Student: The target is a DUF739 family protein from Catenibacterium sp.

Target sequence: MNEEISFDYSSLRGKIIEQFGTIKNFSEKWGHSYNTVSRKLNNKVSFSLQDIKETSKLLNIEPDEVPKYFFNLKVYKNKL

Starting nanobody, numbered sequentially: EVQLVESGGGLVQAGGSLRLSCVASGILFDDDLHAWYRQPPGNERDWVATILSNLYYYADSVKGRFTVSRDNAKNTLYLQMNSLEPEDTATYYCWDQQARIWGQGTLVTVSS

A model of the two together, with the target as the first chain:
């Protein structure tokens, strides 16, 4: 079953804006280009294990919060 | 070709246990992110459990009842499901983050 399924990074985007103001500022602190970070947030490239560890430290995400930011799927309301 | 194949589903009475397996071919399970999701009949696919290196994460609805584990020698991801309830009825899917692929799913039906 090859239905397109994407992760919901809306909470992660909100956390980034709250703490860094822009995605660009966050990307600079993380050490990646804006394009690379944008592609991850848009489901074009996966967050790796290392990505999740590094971004969690930068954003002060506690271990019990990790699922909220990284593991939830988007709801496809208009694709039924 | 890269493939994930789930097995171990079936019909079980409430309070029972099942152990699901997900065998990978074409890739090796490693320290990257591997997960179980489930899709109840007529509903959205929801997150169940993730193993991320030596870290283990569980949805609140399954905490204390389900355990995810990995056996790298067998290239297999497991989901041990205890104290099953009718609400656990779903097709269970294995997910690999690096390859960005799903398995075909294994159906778990929990009867009262």

Tutor: Every structure and every effect on binding here is a model's prediction, not a measurement.

Student: What does Leu33Gln do? The binder's Leu33, in CDR1, packs against target Phe71.

Tutor: It is predicted to be strongly deleterious. Glutamine still reaches Phe71, but binder Gln97 loses its backbone hydrogen bond to target Ser46. A polar amide probably makes a poorer partner for the ring than leucine does.

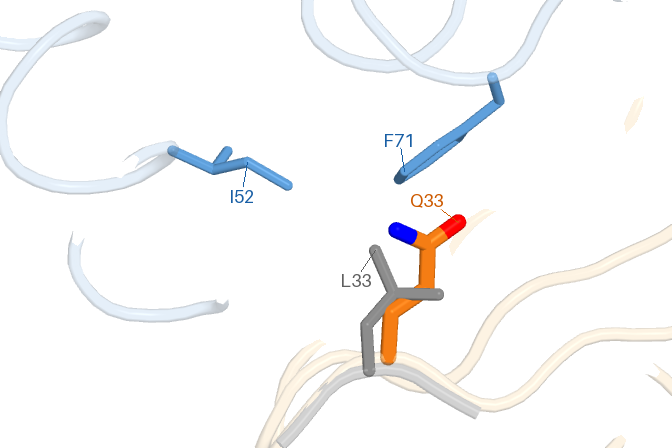
Leu33Gln beside target Ile52 and Phe71, with the old side chain gray, the new one orange and target residues blue. Dashes in these pictures mark polar contacts in a single prediction; the text goes by what most predictions agree on, which may be fewer bonds.

Student: In CDR2, Tyr57 lies against the target's Val66, Pro67 and Phe71. What about Tyr57Leu?

Tutor: That is computed to be highly unfavorable, and the design has no reliable placement on the target. Leucine is hydrophobic, but may lack the broad, flat face needed to cover this patch.

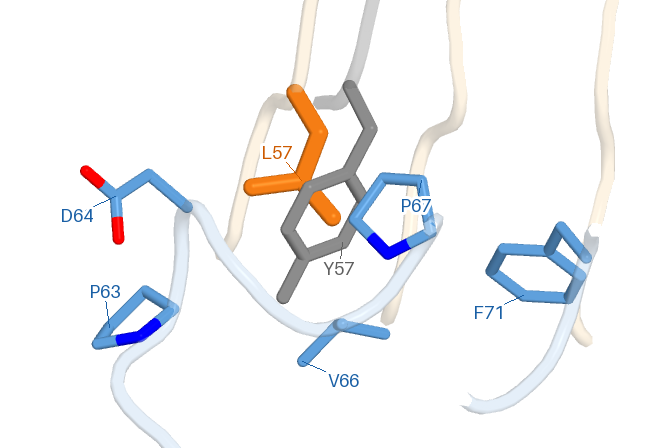
Tyr57Leu with target Pro63, Val66, Pro67 and Phe71.

Student: Suppose Leu33His puts a ring where leucine meets target Phe71.

Tutor: The prediction is deleterious. Histidine touches Phe71, yet the bond from binder Gln97 to target Ser46 disappears again. Both polar replacements fall short, which suggests the site prefers a nonpolar side chain.

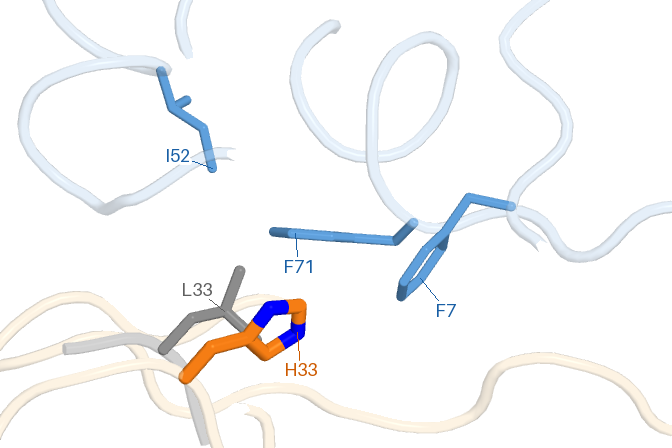
Leu33His near target Phe7, Ile52 and Phe71.

Student: How does Tyr57Gln fare, replacing the ring on target Val66, Pro67 and Phe71?

Tutor: It is predicted to be severely deleterious, leaving the binding arrangement uncertain. A flexible amide presumably cannot stand in for a ring on these nonpolar residues.

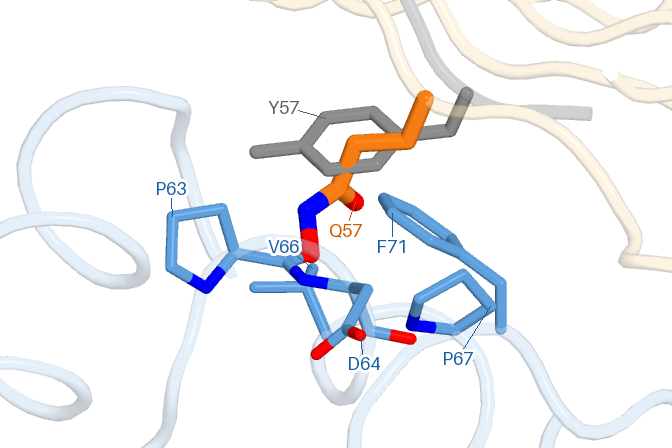
Tyr57Gln with target Pro63, Val66, Pro67 and Phe71.

Student: Leu52, also in CDR2, contacts target Leu49 and Ile52. What happens with Leu52Lys?

Tutor: This mutation is computed to be very unfavorable, and no dependable complex emerges. The likely cost is bringing a charge up against two hydrocarbon side chains.

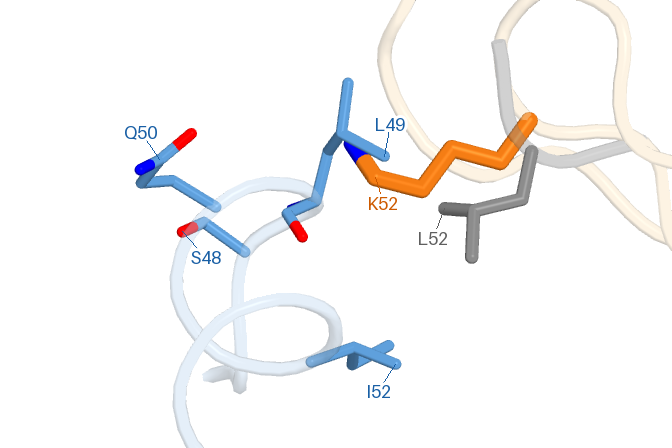
Leu52Lys, laid onto the earlier design's pose, near target Leu49 and Ile52.

Student: In CDR3, Arg100 hydrogen-bonds to target Ser46 and the backbone of Asn43. What does Arg100Met give?

Tutor: It is predicted to be beneficial, and this design becomes the incumbent. Methionine gives up those bonds and packs against target Val45 and Ser46, while binder Tyr37 gains contact with target Phe7. A long, uncharged chain may fit here without the cost of stripping water from arginine.

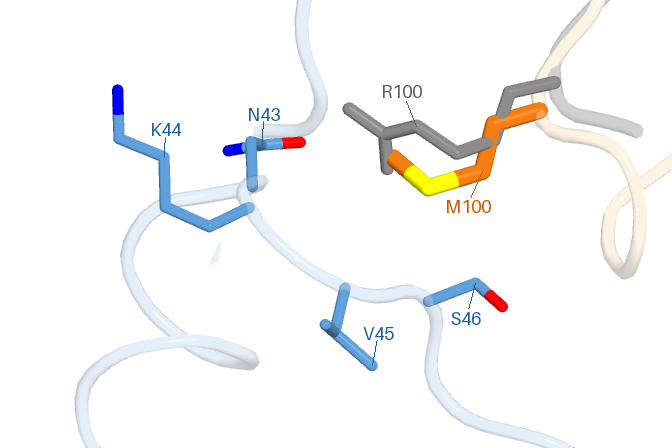
Arg100Met with target Asn43, Lys44, Val45 and Ser46.

Student: With Met100 in place, what about Ser53Gly? That CDR2 serine rests on target Leu49.

Tutor: The mutation is computed to be favorable, so the new incumbent carries both Gly53 and Met100. Glycine only grazes Leu49, but binder Asp32 now packs against target Ser48 and hydrogen-bonds to the Leu49 backbone. Removing the side chain may let the loops settle closer.

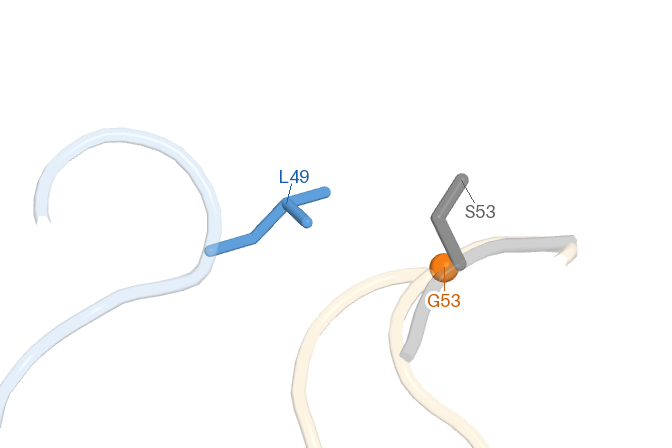
Ser53Gly beside target Leu49.

Student: In this incumbent, Tyr57 hydrogen-bonds to the backbone of target Pro63, besides covering Val66, Pro67 and Phe71. How does Tyr57Ser compare?

Tutor: It is predicted to be strongly deleterious, with no trustworthy docking. Serine has a hydroxyl too, but is probably too short to make that bond or cover the patch.

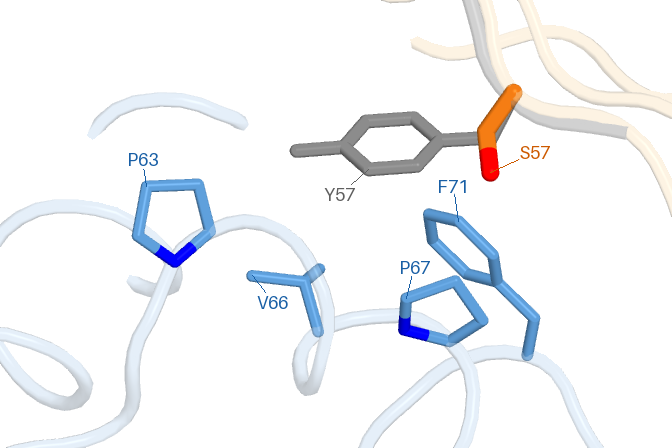
Tyr57Ser, laid onto the earlier design's pose, near target Pro63, Val66, Pro67 and Phe71.

Student: And Tyr57Phe, which keeps the ring on that patch and removes the hydroxyl?

Tutor: That is predicted to be neutral, and the incumbent stays. Phenylalanine retains the packing on target Val66, Pro67 and Phe71 without the bond to Pro63. The ring therefore seems to supply most of what tyrosine contributes.

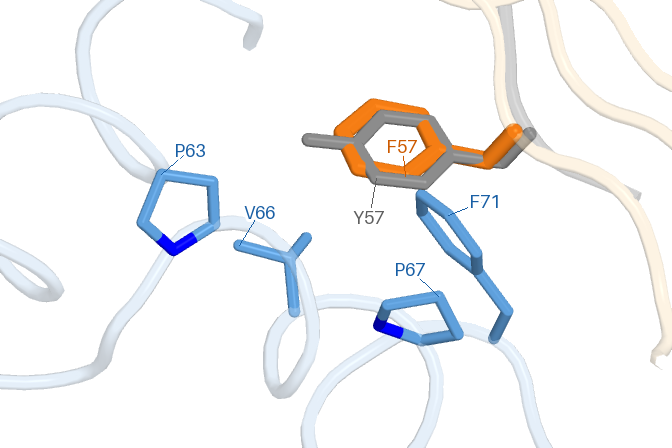
Tyr57Phe with target Pro63, Val66, Pro67 and Phe71.

Student: Thr50 in CDR2 is another binder residue touching target Phe71. What follows from Thr50Asn?

Tutor: The change is computed to be highly unfavorable, and the nanobody's position becomes unclear. Asparagine is similar in size but more polar, and lacks the methyl-bearing branch that may suit Phe71.

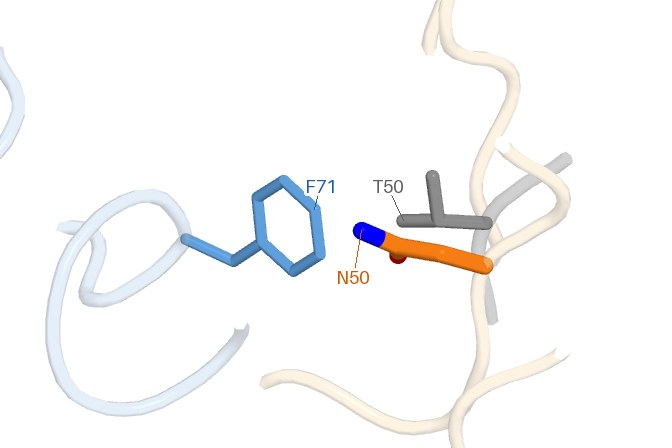
Thr50Asn beside target Phe71.

Student: What if Leu52Thr shortens the side chain lying on target Leu49 and Ile52?

Tutor: The prediction is neutral, so Leu52 is kept. Threonine holds on to Leu49 but not Ile52, and binder Tyr57 loses its bond to target Pro63. The site apparently accepts a smaller, uncharged residue far more readily than lysine.

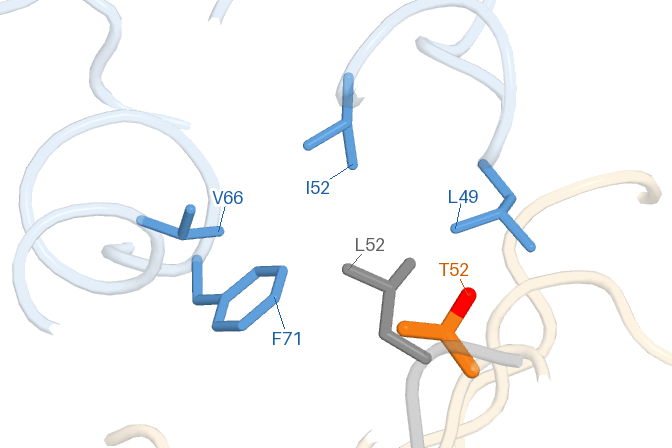
Leu52Thr with target Leu49, Ile52, Val66 and Phe71.

Student: The incumbent's Met100 lies along target Lys44, Val45 and Ser46. What does Met100Asp do?

Tutor: It is predicted to be severely deleterious, and no convincing complex forms. A nearby lysine does not guarantee a useful salt bridge. Aspartate is short and charged, so it probably cannot replace methionine's packing.

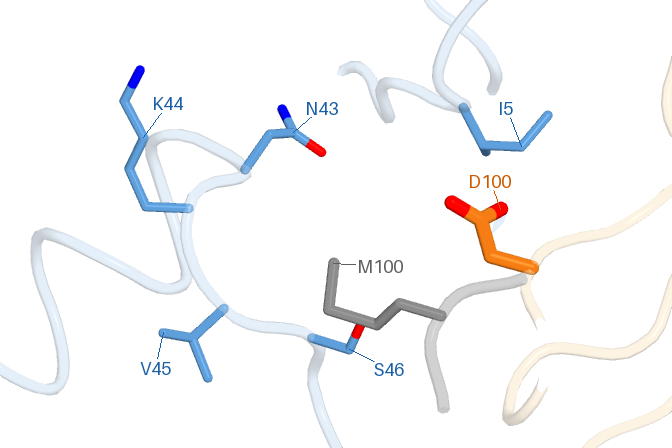
Met100Asp near target Asn43, Lys44, Val45 and Ser46.

Student: Asp32 in CDR1 touches target Ser48 and Leu49 and bonds to the latter's backbone. How about Asp32Ser?

Tutor: This one is computed to be unfavorable. Serine makes no lasting contact with the target. That loss might contribute, though one substitution cannot establish it as the cause.

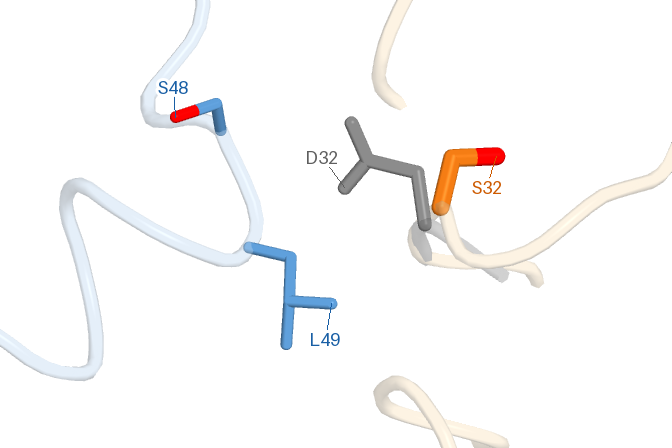
Asp32Ser with target Ser48 and Leu49.

Student: In CDR3, Gln97 packs on target Ser46, bonds to it through its own backbone, and also bonds to the Phe47 backbone. What comes of Gln97Trp?

Tutor: It is predicted to be deleterious. Tryptophan keeps the Ser46 interactions and reaches target Phe7 and Phe71, while binder Tyr57 gains packing on Pro63. But the Phe47 bond goes, binder Leu33 leaves Phe71, and Asp32 loses its Ser48 contact and Leu49 bond. The bulky ring seems to gain its contacts at CDR1's expense.

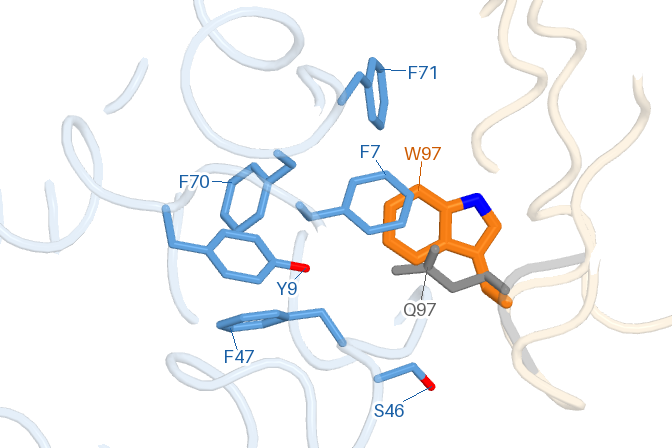
Gln97Trp with target Phe7, Ser46, Phe47 and Phe71.

Student: Asp32Gly removes the side chain from the residue meeting target Ser48 and Leu49. What is the effect?

Tutor: It is predicted to be neutral, and the incumbent remains. Glycine merely brushes Leu49, so the aspartate's contacts appear dispensable. The contacts do not explain why glycine is tolerated and serine is not; backbone freedom is one possibility.

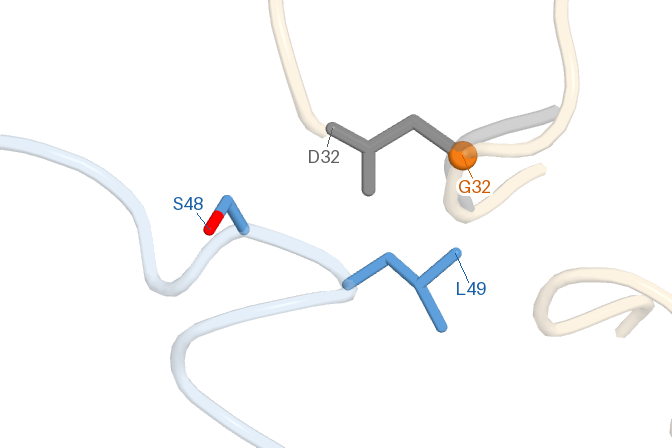
Asp32Gly with target Ser48 and Leu49.

Student: What about Tyr57Asp, where tyrosine bonds to target Pro63 and covers Val66, Pro67 and Phe71?

Tutor: It is computed to be very unfavorable, with no well-defined placement. Aspartate removes the ring and brings negative charge to a nonpolar patch near target Asp64 and Glu65, both likely penalties.

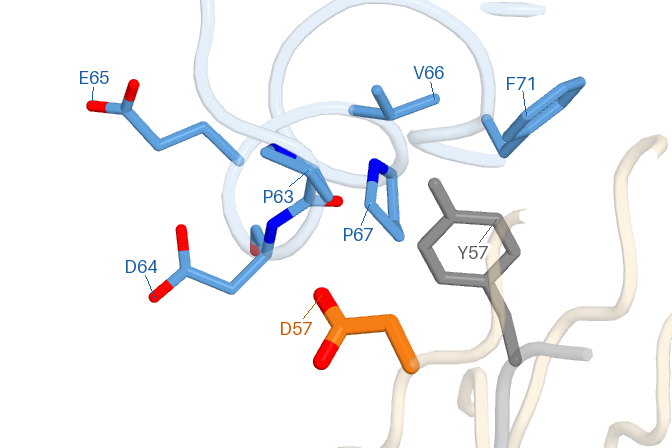
Tyr57Asp near target Asp64, Glu65, Val66, Pro67 and Phe71.

Student: How does Met100Thr do in methionine's place along target Lys44, Val45 and Ser46?

Tutor: The prediction is strongly deleterious. Threonine makes only a glancing contact with Ser46, and binder Tyr37 loses target Phe7. Since arginine and methionine both engage this loop, while both short residues fare badly, reach seems to matter.

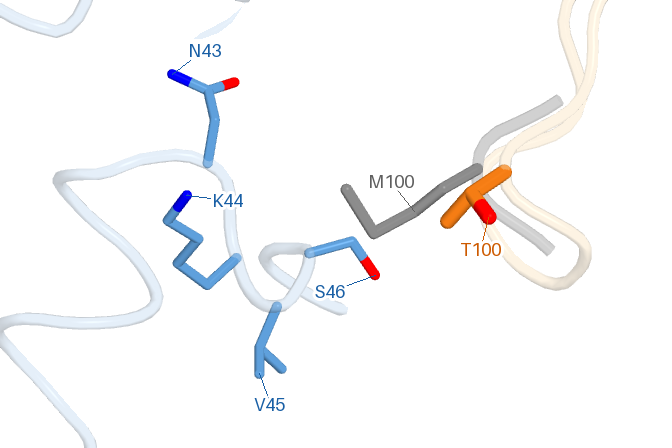
Met100Thr with target Asn43, Lys44, Val45 and Ser46.

Student: And Tyr57Trp, enlarging the ring that meets target Pro63, Val66, Pro67 and Phe71?

Tutor: It is predicted to be deleterious. Tryptophan preserves the packing and the Pro63 backbone bond, although binder Asp32 loses contact with target Ser48. The local contacts offer no explanation, but the larger ring may shift the nanobody.

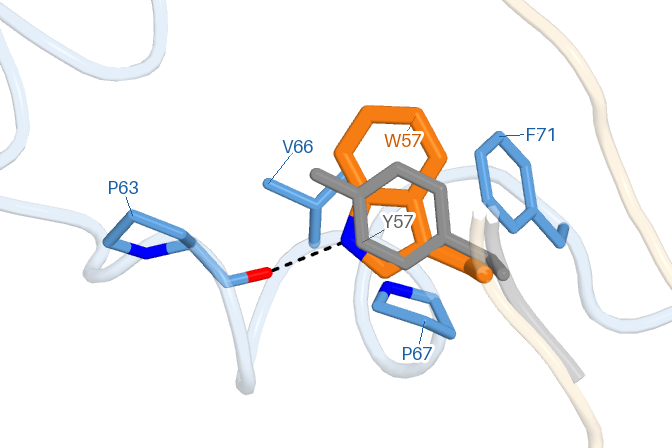
Tyr57Trp with target Pro63, Val66, Pro67 and Phe71.

Student: Which design is best overall?

Tutor: The incumbent with Ser53Gly and Arg100Met. It is computed to be far more favorable than the start, and its interface is modelled with confidence.

Final sequence: EVQLVESGGGLVQAGGSLRLSCVASGILFDDDLHAWYRQPPGNERDWVATILGNLYYYADSVKGRFTVSRDNAKNTLYLQMNSLEPEDTATYYCWDQQAMIWGQGTLVTVSS

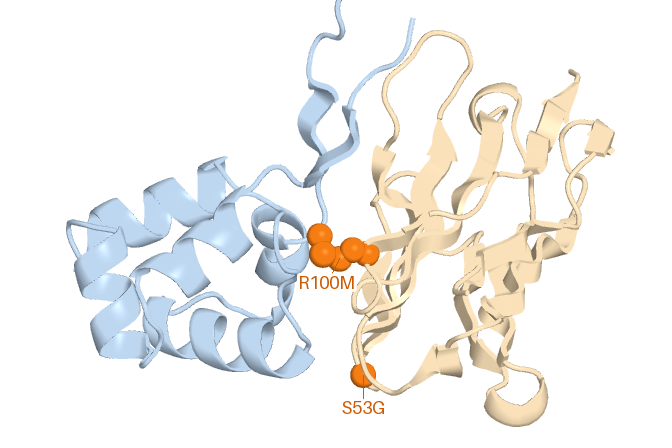
The whole final complex, with the target pale blue, the binder pale orange and side chains that differ from the start as orange spheres.

Student: What does this target want from a binder?

Tutor: The predictions favor close, largely nonpolar packing around target Phe71, supplied by binder Leu33, Thr50 and a tyrosine or phenylalanine at 57, whose ring also covers target Val66 and Pro67. Beside target Leu49, they favor leucine or threonine at binder position 52, glycine at 53, and aspartate or glycine at 32. Along the target loop from Lys44 to Phe47, they favor methionine's long, uncharged chain at 100 and glutamine's hydrogen bonding at 97.

Binder Tyr37, Glu44, Arg45, Trp47, Trp95 and Trp102 complete the modelled interface, between them meeting target Ile5, Phe7, Pro67, Phe71, Leu73 and Val75. None is mutated here, so their preferences remain unknown.

The predictions argue against more polar residues at binder positions 33 and 50, lysine at 52, serine at 32, short side chains at 100, nonaromatic residues at 57, and tryptophan's bulk at either 57 or 97.